Substitutions in a nanobody against a Thermococcus LSM domain protein

The target is an LSM domain-containing protein from the archaeon Thermococcus, and the sequence used here may be just one domain of it. The site of interest lies mostly on beta strands and extends to nearby loops and the C-terminal tail.

Target sequence: MGLIQFRRLWGEKVIVERKNRDVVVGTLSGEDGMFIYLENGQLIRENQTIEVPTAIISKKSISMLRVAKNDS

The binder is a nanobody (VHH) of 120 residues, with three variable loops, CDR1 to CDR3, on a conserved framework.

Starting nanobody: QVQLQESGGGLVQPGGSLRLSCAASGSTFIPMSMGWYRQDPGKGRELVALIQLSGNANYAGSVKGRFTISRDNAKNTVYLEMSSLKPEDTAVYYCNALLIRSPRDIRDFWGQGTQVTVSS

The predicted pose of the binder on its target:
């Protein structure tokens, strides 16, 4: 996972599912070799949603990342 | 099911003002975030302004000080007050709403877009 680059997605709203099954939604503002950075984020758990102005997510913790463009 | 209904776009001279509105209908859930994106032809969409359920708002740098986003949670409606409009603000403006019911039920809805044209 540390070799994956997301530069094409910078500026996009993304939905990031972590291996622990938490989900983080936010604007992908950048990355380094180990982490991605989301702005205006929401941390979503089974019984709560928490506003997270900046989320720092380990690339190793990511099970899925997608752009939030789909109508349901 | 959920539908976003936009209004308020149009043609305006530089320096003018417009107010965009967008109502979300068809769901009993209040959107966690609502906002406005814009898109020039041939380019990806750009976040203009976003407002959270808490009222916390964020703006693209190019519109700070000129645009104000607000929401009425009782009506599931988001507003964008645009002032000091410039030709570079010309774009299709899309309303967006993010509904979150659970980690496995996140729905991202988009309006059809409304044209804003700033031309002398």
């Amino acid at each position: 996972m540390g070799l994956i680059q997301f530069r094409r997605l910078w500026g996009e709203k993304v939905i990031v599912e972590r291996k622990n099954r938490d989900v983080v939604v936010g604007t992908l503002s950048g990355e380094d070799g180990m982490f991605i950075y989301l702005e205006n984020g929401q941390l979503i758990r089974e019984n709560q949603t928490i506003e997270v102005p900046t989320a720092i997510i380990s690339k190793k913790s990511i099970s899925m990342l997608r752009v939030a463009k789909n109508d349901s | 099911q959920v539908q976003l209904q936009e209004s308020g776009g149009g043609l305006v001279q530089p320096g003018g003002s417009l107010r965009l509105s967008c109502a979300a209908s068809g769901s009993t859930f209040i959107p966690m975030s609502m906002g406005w994106y814009r898109q020039d032809p041939g380019k990806g969409r750009e976040l203009v302004a976003l407002i959270q359920l808490s009222g916390n708002a964020n703006y693209a740098g190019s519109v700070k000080g000129r645009f104000t986003i607000s929401r009425d949670n009782a009506k599931n409606t988001v507003y964008l007050e645009m002032s000091s409009l410039k030709p570079e603000d010309t774009a299709v403006y899309y309303c967006n709403a993010l509904l979150i019911r659970s980690p496995r039920d996140i729905r991202d809805f988009w309006g059809q877009g409304t044209q804003v044209t700033v031309s002398s």

Residues are numbered sequentially along each chain, without a special antibody scheme. All structures and effects on binding described here come from a computer model, not from measurement. Each mutant carries one substitution and is compared with the template, the best design up to that point. The first template is the starting nanobody, which the model cannot place on the target with confidence.

Mutant 1. F109L, in CDR3, scores below the starting nanobody. Leucine keeps the position hydrophobic but gives up the broad aromatic ring. Neither design has a reliable bound structure, so there are no contacts to explain the difference. Phe109 stays.

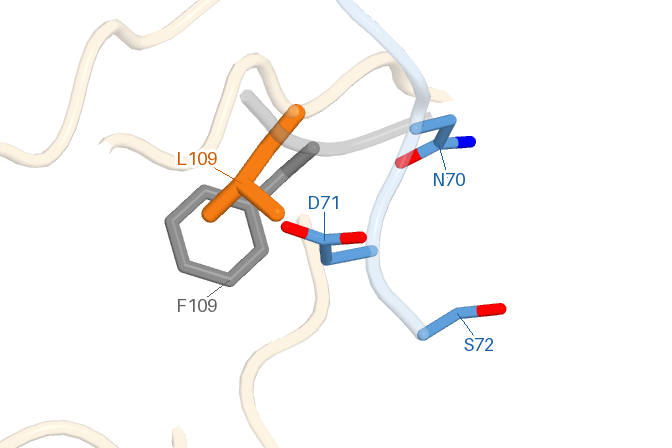
F109L near target Asn70, Asp71 and Ser72, with the old side chain in gray, the new one in orange and the target's residues in blue. These views use one predicted model apiece and draw its polar contacts as dashes; the text goes by what most predictions agree on, which may be fewer bonds.

Mutant 2. P103K, also in CDR3, is predicted to improve binding. The model now finds a credible complex. The new Lys103 lies against target Val23 and Ile44, donates a hydrogen bond to the backbone of target Arg21, and forms a salt bridge with target Glu46. Lysine plausibly suits this spot because its hydrocarbon stem can cover nonpolar side chains while its amino group reaches polar partners. Removing proline may also free the loop to adopt a better shape. This mutant becomes the template.

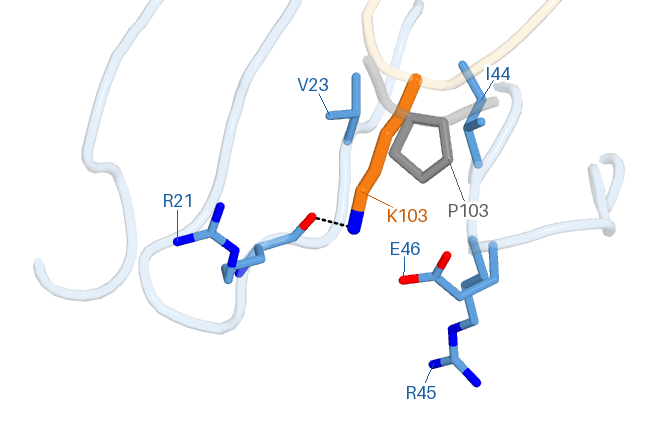
P103K with target Arg21, Val23, Ile44, Arg45 and Glu46.

Mutant 3. Q52N, in CDR2, comes out far behind in the prediction. In the template, the nanobody's Gln52 hydrogen-bonds to target Gln42 and rests against target Glu51. With asparagine, the model no longer settles on a binding mode. The amide group is the same but the side chain is one carbon shorter, which suggests that reach matters in this template. Gln52 is kept.

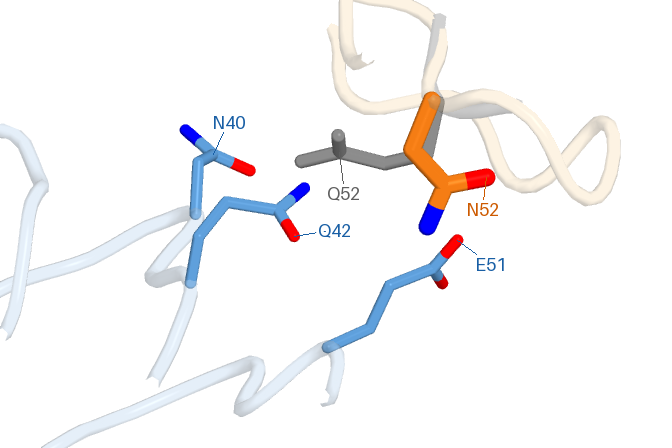
Q52N, overlaid on the template's pose, with target Asn40, Gln42 and Glu51.

Mutant 4. With S54H in CDR2, the nanobody is less likely to bind, by the model. Ser54 hydrogen-bonds to target Glu51 through both its backbone and its side chain, whereas histidine only leans against that glutamate. A small hydroxyl lets a carboxylate come close enough to meet the backbone as well, and the larger ring probably spoils this arrangement. The template is unchanged.

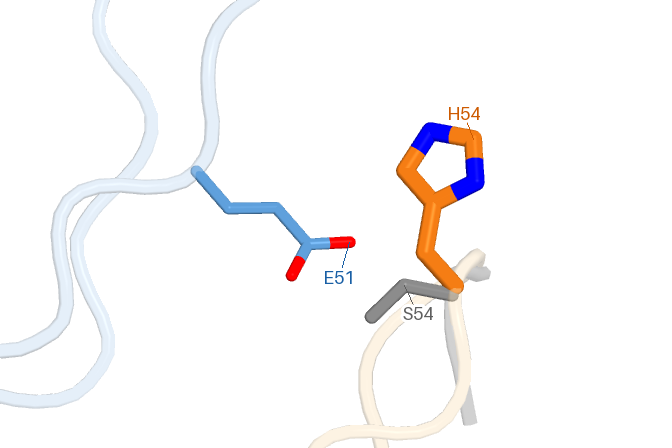
S54H beside target Glu51.

Mutant 5. D108I, in CDR3, is predicted to impair binding severely. The nanobody's Asp108 sits against target Lys13 and forms a salt bridge with it, while the isoleucine mutant has no dependable placement on the target. Isoleucine offers the lysine's amino group no polar partner, and its branching next to the backbone may fit the loop poorly. This comparison cannot separate the loss of charge from the loss of polarity or the change in shape. The substitution is dropped.

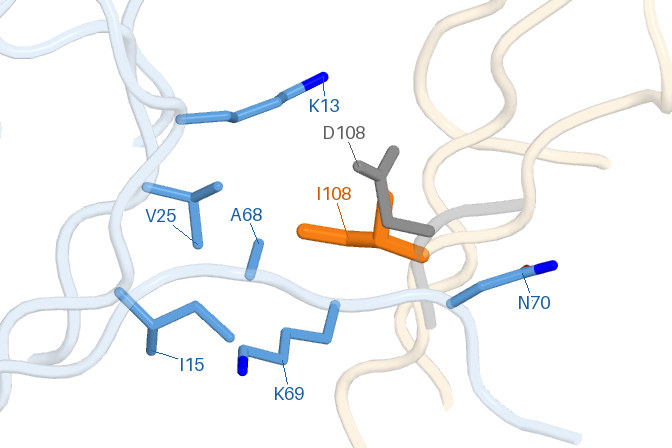
D108I with target Lys13, Ile15, Val25, Ala68, Lys69 and Asn70.

Mutant 6. K103R scores about level with the template. Like lysine, arginine at this CDR3 position hydrogen-bonds to the backbone of target Arg21 and covers target Val23 and Ile44. It also touches target Arg21, Arg45 and Glu46, but it lacks the salt bridge and brings its positive charge close to that of Arg21. The wider contact and poorer electrostatics may cancel. Either long, basic side chain appears acceptable, and Lys103 remains.

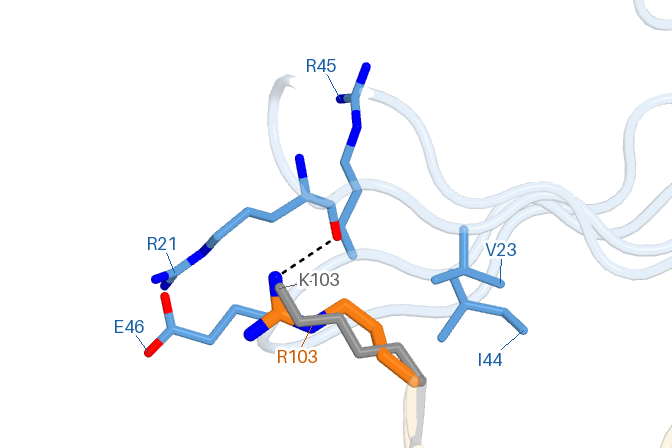
K103R with target Arg21, Val23, Ile44, Arg45 and Glu46.

Mutant 7. Q52H leaves the nanobody much less likely to bind, by the model. The predicted complex becomes too uncertain to show any replacement for the contacts of Gln52 with target Gln42 and Glu51. Histidine can form hydrogen bonds, but its rigid ring presumably cannot put a donor or acceptor where the flexible glutamine does. Together with Q52N, this suggests that polarity alone is insufficient here. The template keeps Gln52.

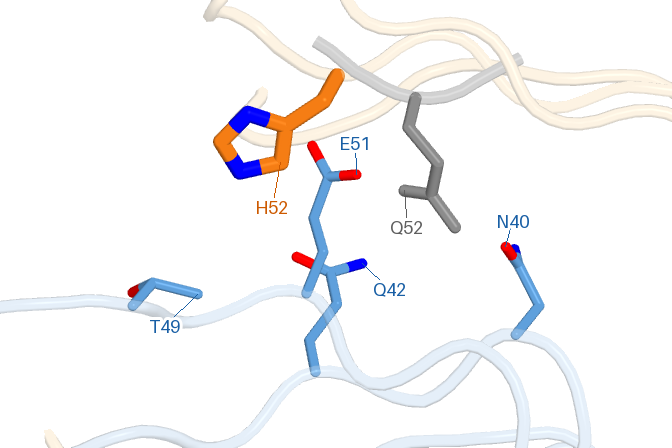
Q52H with target Asn40, Gln42, Thr49 and Glu51.

Mutant 8. M32N, in CDR1, comes out ahead in the prediction. Met32 lies against target Gln42 and Thr49, whereas Asn32 only grazes them. Elsewhere, the salt bridge between the nanobody's Lys103 and target Glu46 disappears, so that pairing is evidently dispensable. The contacts do not explain the gain, although a smaller, polar residue might sit more comfortably beside these polar neighbors. The new template carries P103K and M32N.

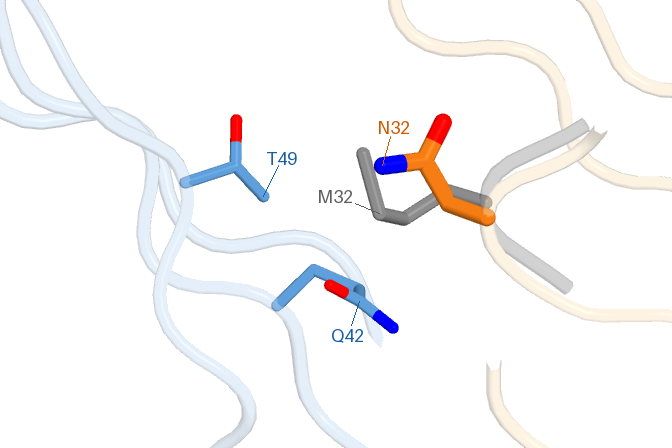
M32N beside target Gln42 and Thr49.

Mutant 9. Q52N, now made in the template containing Asn32, scores below that template. Asn52 still touches target Glu51 but does not make glutamine's hydrogen bond to target Gln42, again consistent with its shorter reach. More distant contacts go too: the nanobody's Ile106 leaves target Val25, and its Trp110 loses a hydrogen bond to target Asn70. A small change in CDR2 thus seems able to shift how the whole nanobody sits. Gln52 is retained.

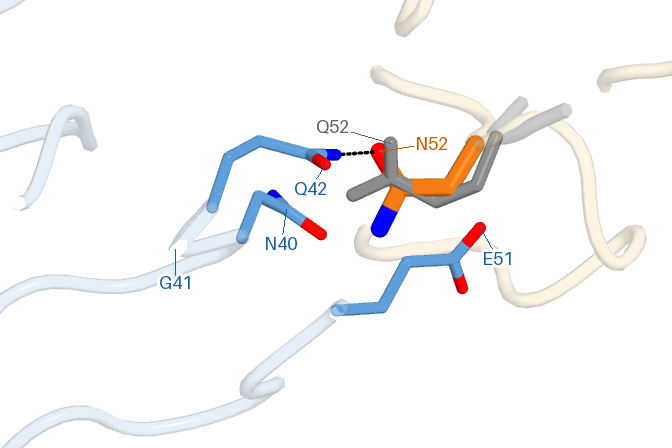
Q52N with target Asn40, Gly41, Gln42 and Glu51.

Mutant 10. N96T, at the base of CDR3, is predicted to improve binding. Asn96 hydrogen-bonds to target Lys13. Threonine keeps such a bond and adds close contact with the lysine, plausibly because it pairs a hydroxyl with a methyl group. The rest of the interface rearranges. New hydrogen bonds join the backbone of the nanobody's Asn32 to target Gln42, its Ser33 to target Asn40, and its Tyr37 to the backbone of target Gly11. Meanwhile, the nanobody's Gln52 and Trp110 lose their bonds to target Gln42 and Asn70, respectively, and its Asn58 moves off target Asn40. The gain may reflect this reseating as much as the local fit. N96T joins the template.

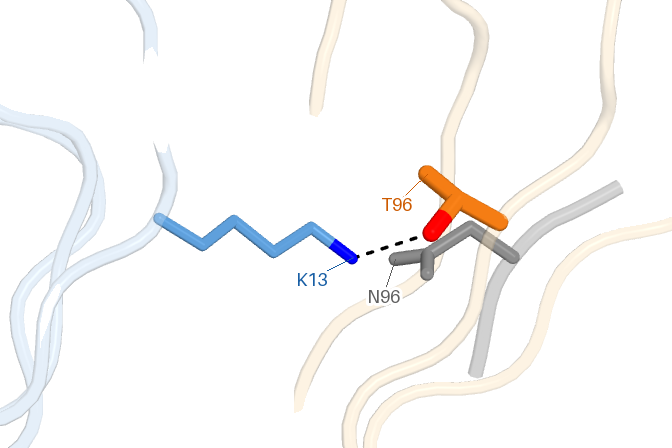
N96T beside target Lys13.

Mutant 11. D108N scores above the template. In this template, Asp108 touches target Lys13 and Ala68, forms a salt bridge with Lys13, and uses its backbone to hydrogen-bond with target Asp71, including that residue's backbone. Asparagine preserves the arrangement, with a neutral hydrogen bond to Lys13 in place of the salt bridge. The nanobody also gains hydrogen bonds from Gln1 to the backbone of target Asp71, and from Asn58 to target Glu39 and the backbone of target Asn40. A negative charge is therefore not required at position 108, and removing it may ease repulsion from Asp71. D108N is carried forward alongside the earlier three substitutions.

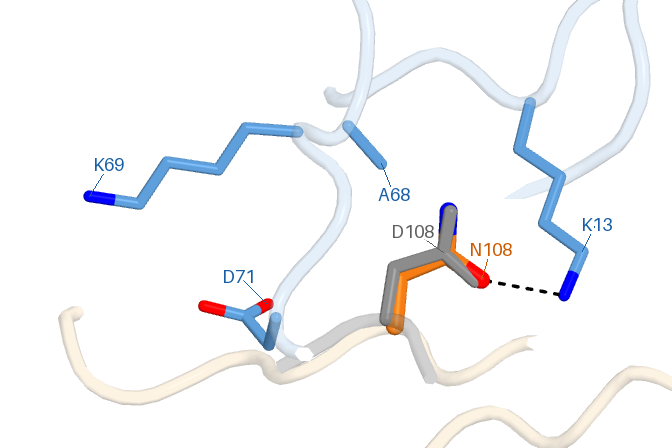
D108N with target Lys13, Ala68, Lys69 and Asp71.

Mutant 12. N108R falls far behind in the prediction. Where Asn108 fits against target Lys13, Ala68 and Asp71, the arginine mutant yields no trustworthy complex. A likely reason is that a long, positively charged side chain both crowds the site and repels Lys13. The template keeps Asn108.

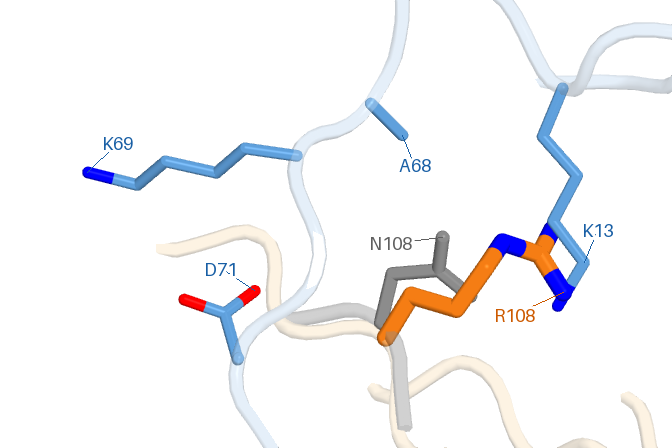
N108R, overlaid on the template's pose, with target Lys13, Ala68, Lys69 and Asp71.

Mutant 13. Q52N, made in the current template, leaves predicted binding essentially unchanged. By now Gln52 lies against target Asn40 and Glu51 and hydrogen-bonds to the backbone of target Gly41. Asn52 instead touches and hydrogen-bonds to Glu51. The nanobody's Asn56 loses its own bond to that glutamate and its Asn32 loses the backbone bond to target Gln42, while its Asn108 gains a bond to the backbone of target Lys69. Shortening position 52 may cost less now that the template no longer uses it to reach Gln42. The effect of a substitution can depend on the rest of the design. With no gain, Gln52 stays.

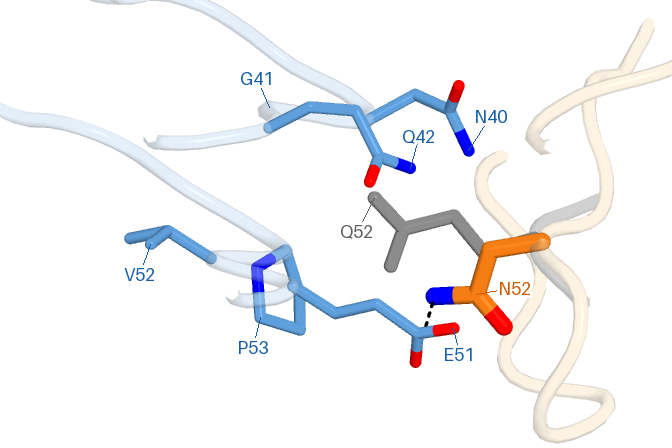
Q52N with target Asn40, Gly41, Gln42, Glu51, Val52 and Pro53.

Mutant 14. I30S, in CDR1, ties roughly with the template in the prediction. Neither isoleucine nor serine makes lasting contact with the target, which probably explains why so different a side chain matters so little. A hydrogen bond appears between the nanobody's Asn108 and the backbone of target Lys69, without evident benefit. Ile30 is left in place.

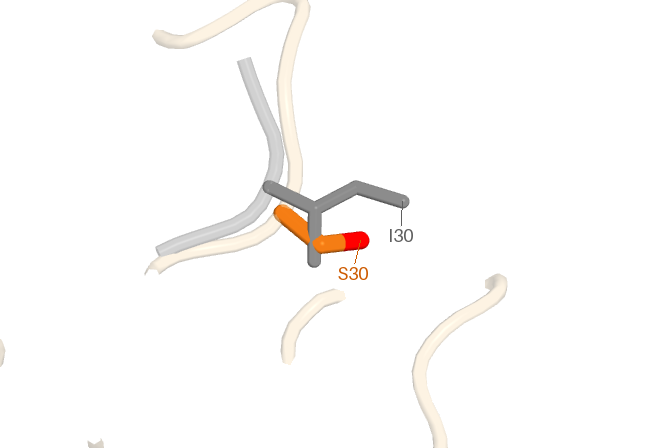
I30S, with no target residue near enough to be drawn.

Mutant 15. S54N is predicted to impair binding strongly. The backbone and side-chain hydrogen bonds from Ser54 to target Glu51 vanish, and asparagine makes only glancing contact there. The nanobody's Gln1, Asn32 and Ser33 also lose their bonds to target Asp71, Gln42 and Asn40, respectively. New contacts from its Tyr37 to target Lys13, and from its Leu47 to target Thr27 and Asn40, do not compensate. Since asparagine, like histidine, can donate hydrogen bonds, the preference at position 54 seems to be for serine's size and geometry. The substitution is discarded.

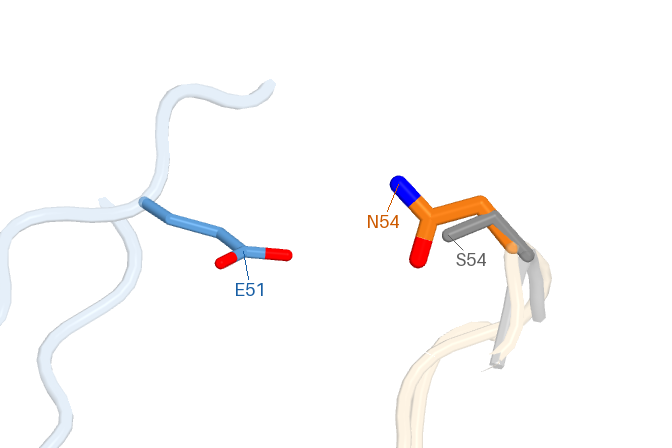
S54N beside target Glu51, with the template overlaid on the mutant's pose.

Mutant 16. A97D, in CDR3, scores far below the template. Ala97 only brushes target Lys13, and with aspartate the model cannot locate the nanobody reliably. An acid near a lysine might look attractive, but in a strand neighboring side chains point opposite ways. With Thr96 facing Lys13, residue 97 probably points into the nanobody, where a charge could disturb the base of the loop. Ala97 stays.

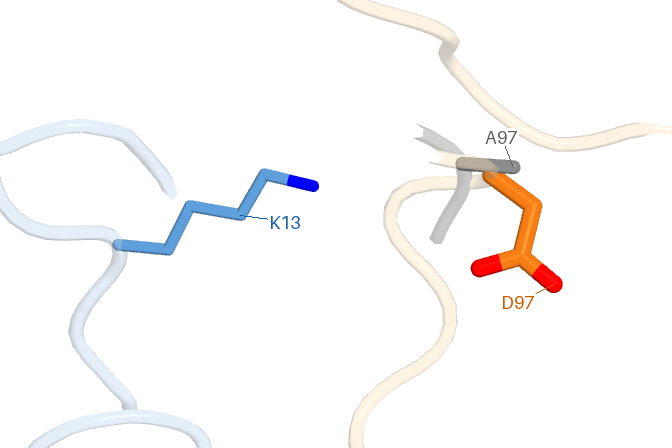
A97D, overlaid on the template's pose, near target Lys13.

Mutant 17. N108Y makes the nanobody less likely to bind, by the model. Tyrosine keeps the contacts with target Lys13 and Ala68 and the backbone bonds to target Asp71, but loses the hydrogen bond to Lys13. Elsewhere, the nanobody's Gln52 regains its bond to target Gln42 and its Phe109 meets target Ser72, while Gln1, Asn32 and Ser33 lose their hydrogen bonds to the target. Taken with the isoleucine and arginine mutants, this suggests that position 108 favors a short side chain able to accept a hydrogen bond from Lys13. Asn108 is kept.

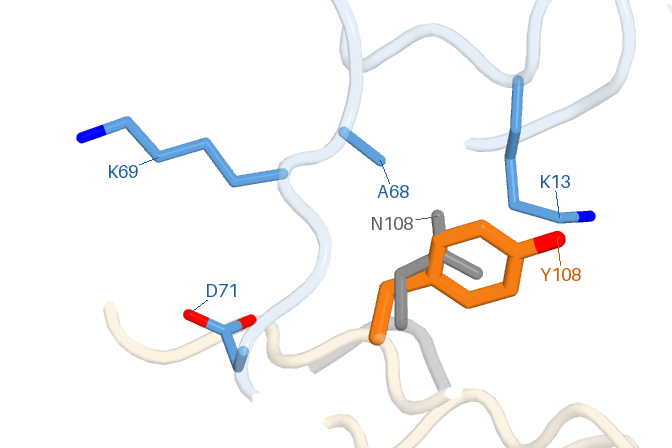
N108Y with target Lys13, Ala68, Lys69 and Asp71.

Mutant 18. S54F comes out far behind in the prediction. Phenylalanine has no side-chain donor and hardly reaches target Glu51, and the backbone bond to that glutamate goes as well. The nanobody's Gln1, Asn32 and Ser33 again lose their hydrogen bonds, with little in return beyond a bond from its Asn108 to the backbone of target Ala68. Every larger residue tried at position 54, polar or not, gives up serine's bonds to Glu51 and scores lower. The template is unchanged.

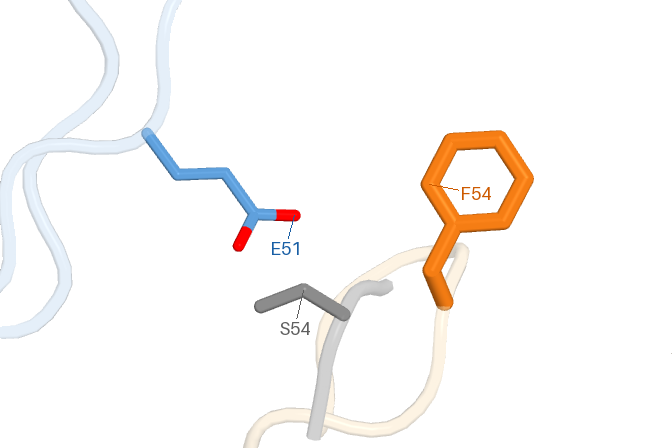
S54F beside target Glu51.

The best design overall is mutant 11, which combines M32N, N96T, P103K and D108N. It scores far above the starting nanobody, and its interface is predicted with confidence.

Final nanobody: QVQLQESGGGLVQPGGSLRLSCAASGSTFIPNSMGWYRQDPGKGRELVALIQLSGNANYAGSVKGRFTISRDNAKNTVYLEMSSLKPEDTAVYYCTALLIRSKRDIRNFWGQGTQVTVSS

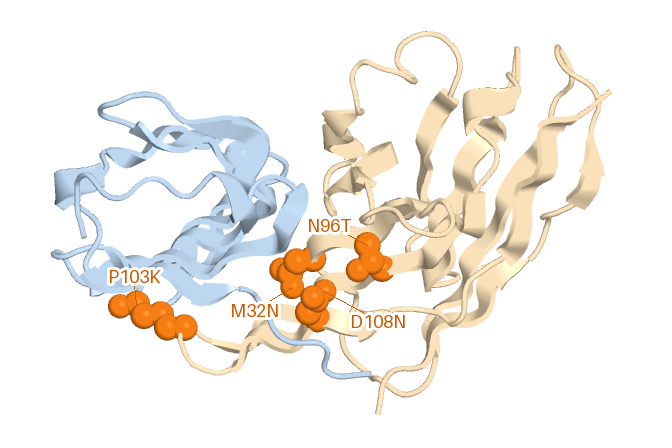
The final complex, with the target in pale blue, the nanobody in pale orange and the side chains that differ from the start as orange spheres.

The predictions favor a binder that meets this target's charged residues with compact polar groups. Target Lys13 is best served by the nanobody's Thr96 and Asn108, with the backbone of Asn108 also tied to target Asp71. Around the target's tail, Gln1, Arg107, Phe109 and Trp110 add further contact. Target Glu51 is held by CDR2, through Ser54, Asn56 and the backbone of Leu53. Glutamine is the safest choice at position 52, although asparagine is tolerated in the final setting. Asn32, Ser33 and Asn58 supply hydrogen bonds along the target's stretch from Glu39 to Gln42.

The nonpolar patch of target Ile15, Val23, Val25 and Ile44 is covered by the nanobody's Leu98, Ile100 and Ile106 and the stem of Lys103. Position 103 favors a long, basic residue that can reach the backbone of target Arg21, with no need for a salt bridge. The predictions argue against enlarging Ser54, placing a bulky, hydrophobic or positive side chain at 108, or introducing aspartate at 97. Histidine at 52 and leucine at 109 are also disfavored in the early templates where they are tried.